Designing a nanobody against a calcium binding protein

The target is the calcium binding protein SSO6904 domain-containing protein of Sulfodiicoccus acidiphilus.

Target sequence: MMEDPDFKELRKFKGKVDVKGVESILQEVVSEIEMGSSVTNALIYVYSLHYSEVRSYRELFNVITKLMEKFAGKLGADNVANLIRDSLK

Starting nanobody, numbered sequentially: QVQLVESGGGLVQPGGSLRLSCAASRSIEGFKFAGWYRQAPGKERESVASHFLGGSPRYADSVKGRFTISRDNAKNTVYLQMNSLKPEDTAVYYCTTYDSELGILSWGQGTQVTVSS

Here is the predicted structure of the unmutated complex.
């Protein structure tokens, strides 16, 4: 994951986003996956509830979507979420 | 880009019914997701109904058995049938759809529903 171009793309958002707000959304996505949703459906459902954040940071959430879809199966959704949060701090 | 326009809101007595419509600017046949959300004054937006293609609809416990989400592909419209309305259903109702081609969600501007004696 660390060498993935989409993961490296996260660096352009460092210092430009509400990291606590993004982390909260990611925790909701992880919870939906743990309850049995597919990664894609969890992302769609949770993003649908967070209109203001997703619209305000559209490019960021597009990158987050790609990373979750590529790596959540391999690394676990919680681990992917933690790596994203740490990259944005 | 997908434009969504909600309509069908209004003032209704408790126990009444309304049918909300969400007209899309593109065909909805391939839309993976459709949802209805509401926001009452001073409250956070909450999910009311959602439907992923190929699955069963999901409803908030507070509306289960009273509300039904549906689609009409010929009219490019998503519906919310609301029966047995209560004052606590008073809110602005928004629709959302996921356009797989764009890879993002779209939200409408909302329609007001007021349930009052």
């Amino acid at each position: 994951m660390m060498e993935d171009p989409d993961f490296k793309e996260l660096r352009k958002f460092k210092g430009k986003v509400d990291v606590k707000g993004v982390e909260s959304i990611l925790q909701e996505v992880v919870s939906e996956i743990e309850m049995g949703s597919s990664v894609t459906n969890a992302l769609i459902y949770v993003y649908s509830l967070h209109y203001s954040e997703v619209r305000s940071y559209r490019e960021l959430f597009n990158v987050i979507t790609k990373l979750m879809e590529k790596f959540a199966g391999k690394l676990g959704a919680d681990n992917v979420a933690n790596l994203i949060r740490d990259s944005l701090k | 880009q997908v434009q969504l326009v909600e309509s069908g809101g209004g003032l209704v007595q408790p126990g009444g019914s309304l049918r909300l419509s969400c007209a899309a600017s593109r065909s909805i046949e391939g839309f993976k997701f459709a949802g209805w959300y509401r926001q009452a004054p001073g409250k956070e937006r909450e999910s009311v109904a959602s439907h992923f293609l190929g699955g069963s609809p999901r409803y908030a416990d507070s509306v289960k058995g009273r509300f039904t989400i549906s689609r009409d592909n010929a009219k490019n419209t998503v519906y919310l049938q609301m029966n047995s309305l209560k004052p606590e259903d008073t809110a602005v109702y928004y629709c959302t759809t996921y356009d797989s081609e764009l890879g993002i969600l779209s939200w409408g501007q909302g329609t007001q529903v007021t349930v009052s004696s």

All structures and binding outcomes here are computed predictions, and none has been measured.

1. The binder's Y98 rests against target I44, and its L105 against Y47 and S48, both in CDR3. How would binding shift with Y98W + L105F? It would probably not shift, so the parent sequence stays. W98 still meets I44 and F105 now reaches it too, but the larger rings bring no evident gain.

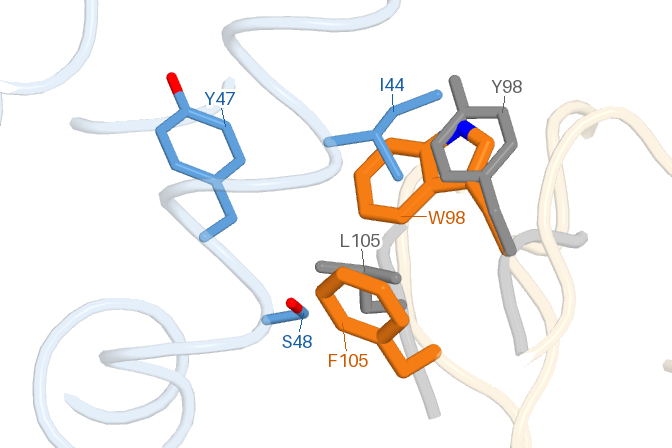
L105F and Y98W near target I44, Y47 and S48, with old side chains gray, new ones orange and target residues blue. Each close-up shows one of several predicted models, with close polar atoms joined by dashes; the discussion ignores those that don't recur across predictions.

2. Binder F33, S50 and Y98 share the target's I44/Y45 patch, while binder R58 lies on Y45 and forms a salt bridge with E32. Would F33L + S50D + R58T + Y98S be a stronger or a weaker candidate? Far weaker, the prediction says, with no reliable placement on the target. Losing both rings and the charge pair may explain this, though no swap can be singled out.

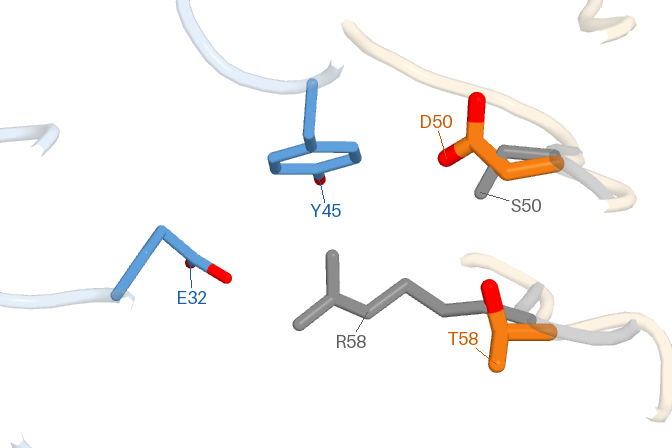
R58T and S50D near target E32 and Y45, with the mutant laid onto the parent's pose.

3. In CDR1, binder F33 nestles against target I44, Y45 and S48. Could F33Y cost the binder some of its grip? Yes, the predicted grip loosens drastically, and no dependable pose emerges. Only a hydroxyl is added, which suggests this spot lacks room or a partner for it.

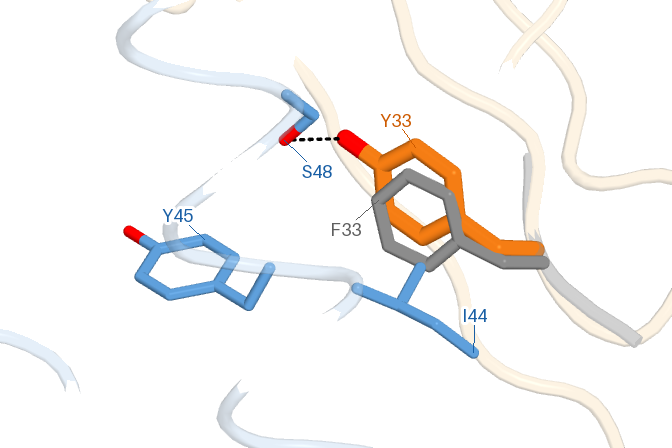
F33Y near target I44, Y45 and S48.

4. Beside F33, binder F52 covers target N41, I44 and Y45, and Y98 touches I44; G103 has no lasting contact. What would F33Y + F52M + Y98R + G103P do to binding? It would likely weaken greatly, leaving the pose uncertain. F33Y alone did as much, so we learn little about the other swaps.

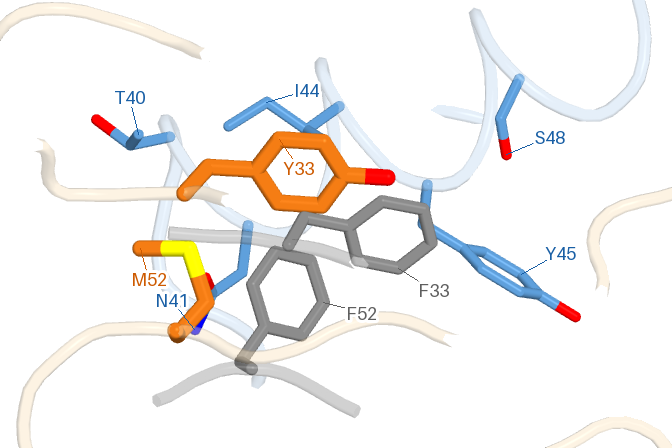
F52M and F33Y near target T40, N41, I44, Y45 and S48.

5. Binder A34 and G103 make no regular contact, while Y98 meets target I44 and L105 meets Y47 and S48. Is A34V + Y98W + G103R + L105F a stronger or a weaker candidate? Stronger in the prediction, and it becomes the parent sequence. R103 forms a salt bridge with target E69, and F105 spans I44, Y47, S48 and Y51. Binder Y37 and W107 gain hydrogen bonds to the target's S48 backbone and Y51, respectively. Since Y98W + L105F alone was neutral, the new charge pair is a plausible cause, although V34 could help without touching the target.

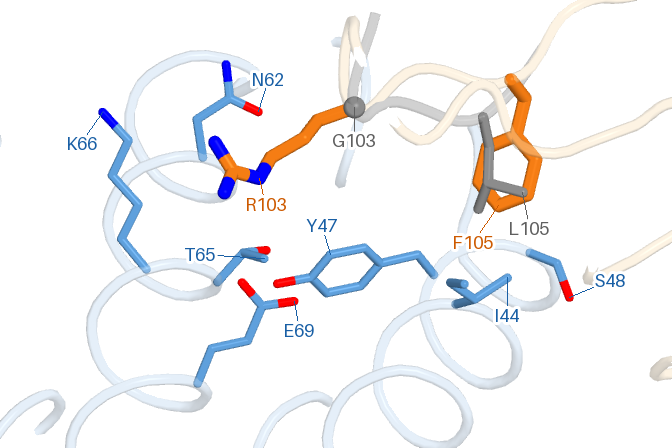
L105F and G103R near target I44, Y47, S48, N62, T65, K66 and E69.

6. With binder R103 paired to target E69 and F105 seated between I44 and Y51, could R103G + F105W cost some grip? Yes, the modelled grip loosens sharply, and the binder finds no convincing position. Earlier designs docked with G103, so the bulky tryptophan is a suspect, perhaps compounded by the lost salt bridge.

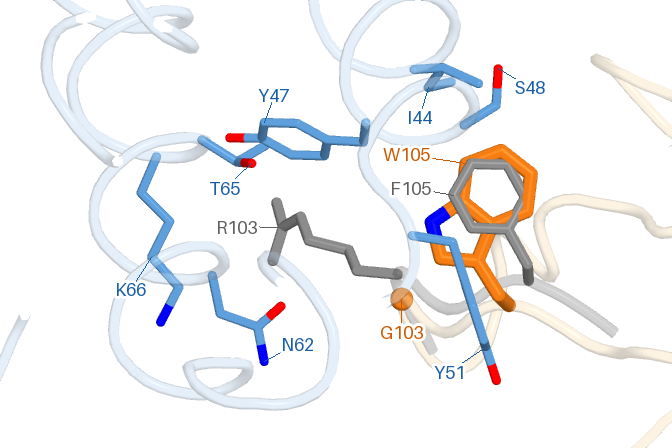
F105W and R103G near target I44, Y47, S48, Y51, N62, T65 and K66.

7. In CDR3, binder L102 has no stable contact and I104 leans on the target's R58. How would binding respond to L102R + I104D? It would probably strengthen, and this mutant is the new parent sequence. D104 forms a salt bridge with target R58, plausibly suiting it better than a hydrocarbon does. R102 adds a backbone hydrogen bond to that arginine, though it also brings a like charge close. Binder R103 now touches target T65.

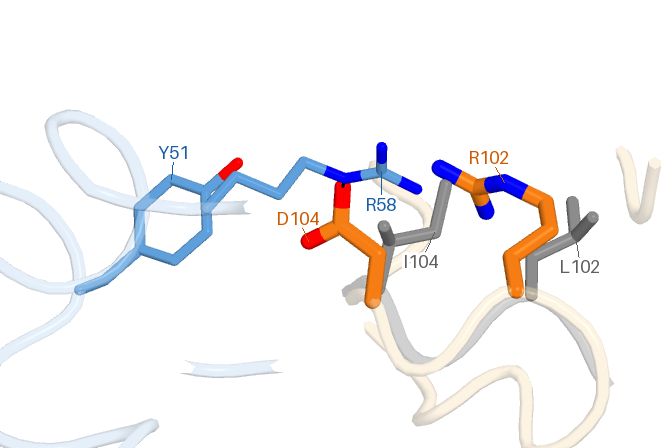
I104D and L102R near target Y51 and R58.

8. Binder D104 holds target R58 by close contact and opposite charge. Would D104G make a stronger or a weaker candidate? Weaker, by prediction, so aspartate stays. Glycine keeps no regular contact with the target. This lone swap supports a role for the salt bridge, though a floppier loop could also matter.

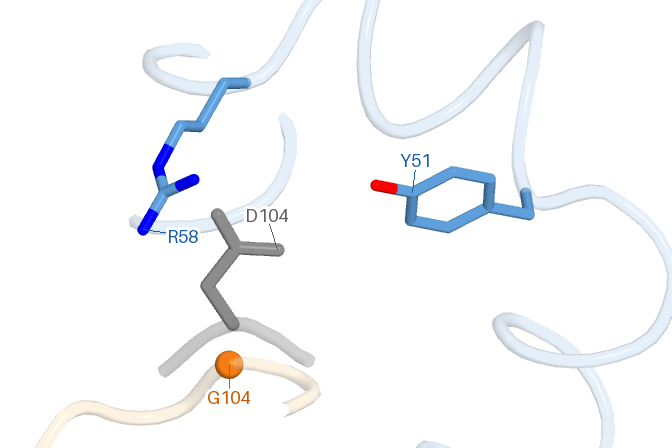
D104G near target Y51 and R58.

9. Binder F52 covers target N41, I44 and Y45, and W98 covers I44 and Y47. R103 now lies along T65 and K66, and D104 pairs with target R58. Could F52L + W98Y + R103L + D104N cost some grip? Yes, the computed grip loosens. L52 keeps the same neighbours, but Y98 misses Y47, L103 moves to N62 and N104 loses hold of target R58. The missing negative charge probably contributes, as with D104G.

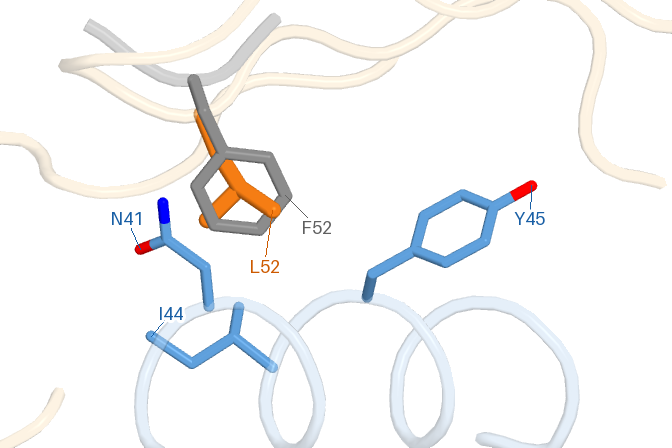
F52L near target N41, I44 and Y45.

10. In CDR1, binder K32 only grazes target T40, N41 and I44. In CDR3, R103, D104 and F105 engage T65/K66, target R58 and the patch around Y47, respectively. How would K32R + R103K + D104P + F105L affect binding? It would likely fall steeply, with no trustworthy pose. Proline removes the acid and constrains the loop, which may combine badly with losing the ring at 105.

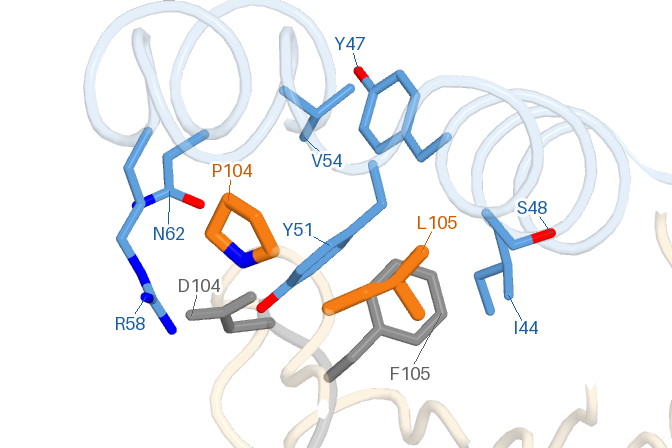
F105L and D104P near target I44, Y47, S48, Y51, V54, R58 and N62.

11. In CDR2, binder S50 brushes target Y45, while the binder's R58 lies on that ring and pairs with E32. Is S50E + R58Q a stronger or a weaker candidate? Much weaker, it is predicted, and its placement is unresolved. Removing a positive charge and adding a negative one plausibly makes this face a poor match for target E32.

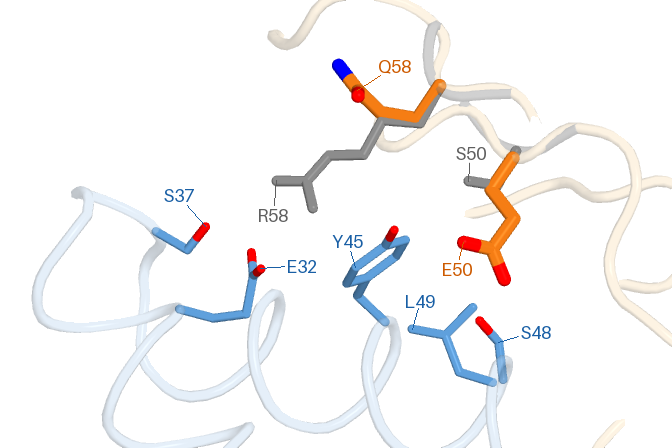
R58Q and S50E near target E32, S37, Y45, S48 and L49, with the mutant laid onto the parent's pose.

12. Binder F52 sits over target N41, I44 and Y45, and R103 beside T65 and K66. Could F52R + R103Q cost some grip? Yes, the expected loss is large. R52 retains only N41, and Q103 has no persistent contact. Binder F33 picks up Y45, but a charged residue at 52 probably suits this hydrophobic patch poorly.

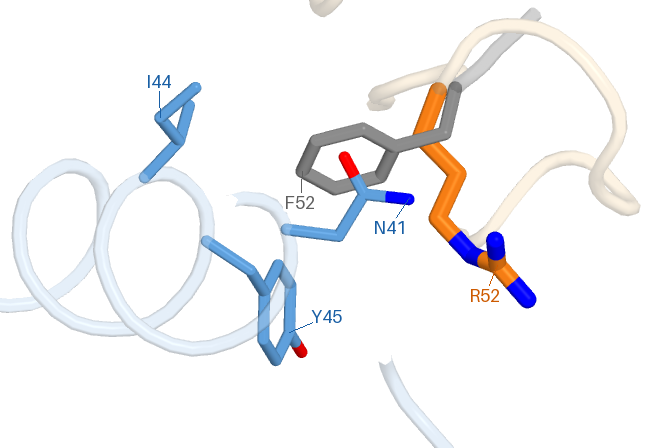
F52R near target N41, I44 and Y45.

13. Binder K32 and S50 touch the target lightly, binder R58 pairs with E32, and R102 makes a backbone hydrogen bond to target R58. How would binding shift with K32Y + S50G + R58Y + R102G? It would likely weaken severely, with no credible docking. The lost partner for E32 is again a possible cause, but the swaps cannot be separated.

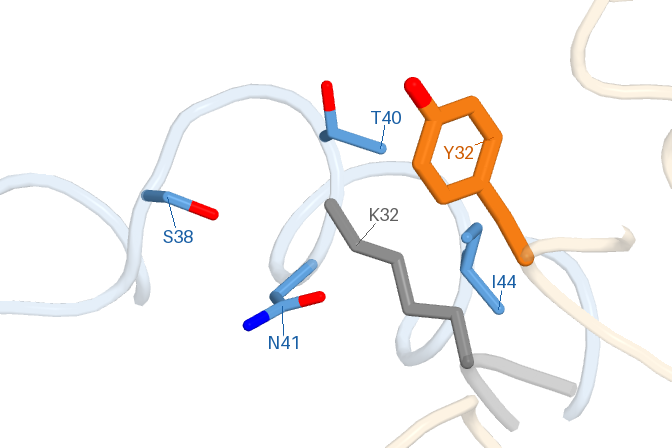
K32Y near target S38, T40, N41 and I44.

14. Binder S56, in CDR2, has no regular contact with the target. Would S56A be a stronger or a weaker candidate? Neither; it is predicted to be about equivalent, and the parent sequence stays. Alanine also remains clear of the target, so the hydroxyl seems to matter little.

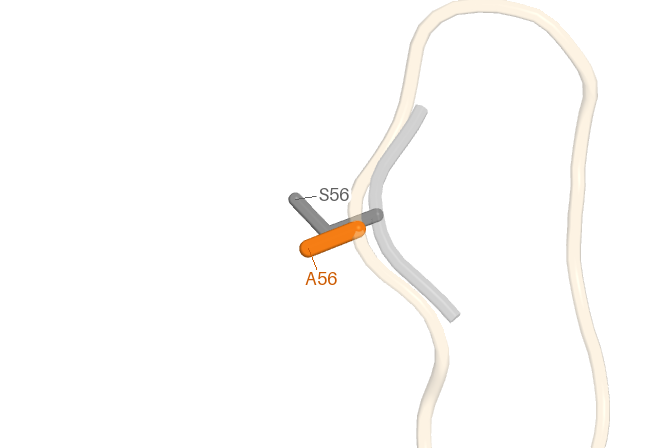
S56A, with no target residue close enough to be drawn.

15. Binder F33 and F105 both meet target I44 and S48, binder R58 pairs with E32, and R103 lies by T65 and K66. Could F33L + R58V + R103Q + F105V cost some grip? Yes, the predicted grip slackens greatly, and no pose is convincing. Shrinking the rings and removing the arginines probably strips support from several places at once.

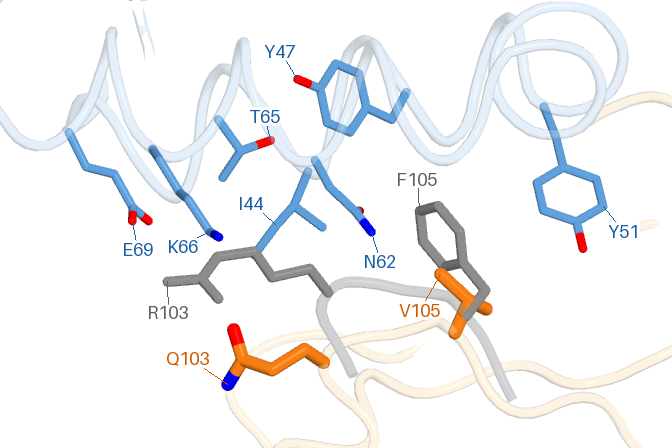
F105V and R103Q near target I44, Y47, Y51, N62, T65, K66 and E69, with the mutant laid onto the parent's pose.

16. Binder K32 still only skims target T40, N41 and I44. How would binding change with K32N? It would probably strengthen, and the swap is kept. N32 forms a hydrogen bond with target N41, although binder Y37 loses one to S48. A short amide appears to fit here better than a long, flexible lysine.

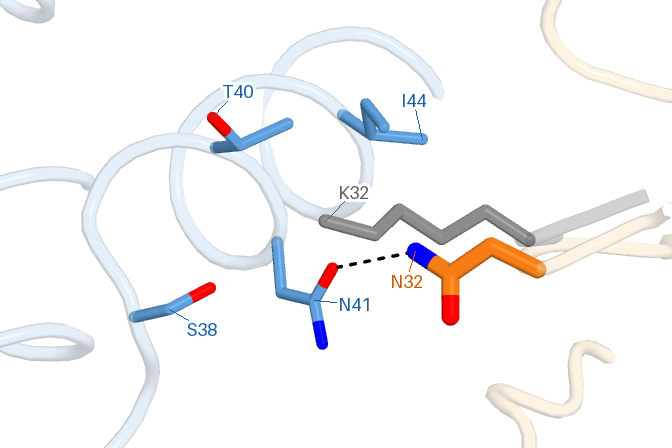
K32N near target S38, T40, N41 and I44.

The best design carries K32N + A34V + Y98W + L102R + G103R + I104D + L105F. It is predicted to bind far better than the start, with moderate confidence in the modelled interface.

Final sequence: QVQLVESGGGLVQPGGSLRLSCAASRSIEGFNFVGWYRQAPGKERESVASHFLGGSPRYADSVKGRFTISRDNAKNTVYLQMNSLKPEDTAVYYCTTWDSERRDFSWGQGTQVTVSS

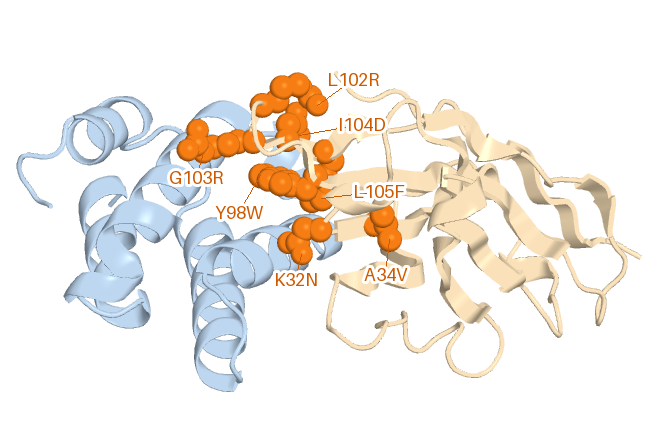
The whole final complex, with the target pale blue, the binder pale orange and side chains that differ from the start as orange spheres.

The predictions favor a binder that covers the target's helical patch of I44, Y45, Y47, S48 and Y51 with hydrophobic, mostly aromatic side chains. Here these are F33, F52, W98 and F105, supported by framework Y37 and W107. Around that patch, they favor matched polar partners: binder N32 for target N41, binder D104 for target R58, binder R58 for target E32, and binder R103 for target E69, a pairing present in the final model despite nearby K66.

Single swaps give the firmest guidance: keep phenylalanine rather than tyrosine at 33, aspartate rather than glycine at 104, and asparagine rather than lysine at 32. Combined swaps argue more tentatively against arginine at 52, tryptophan at 105, an acid at 50, and removing the binder's arginine at 58 or 103.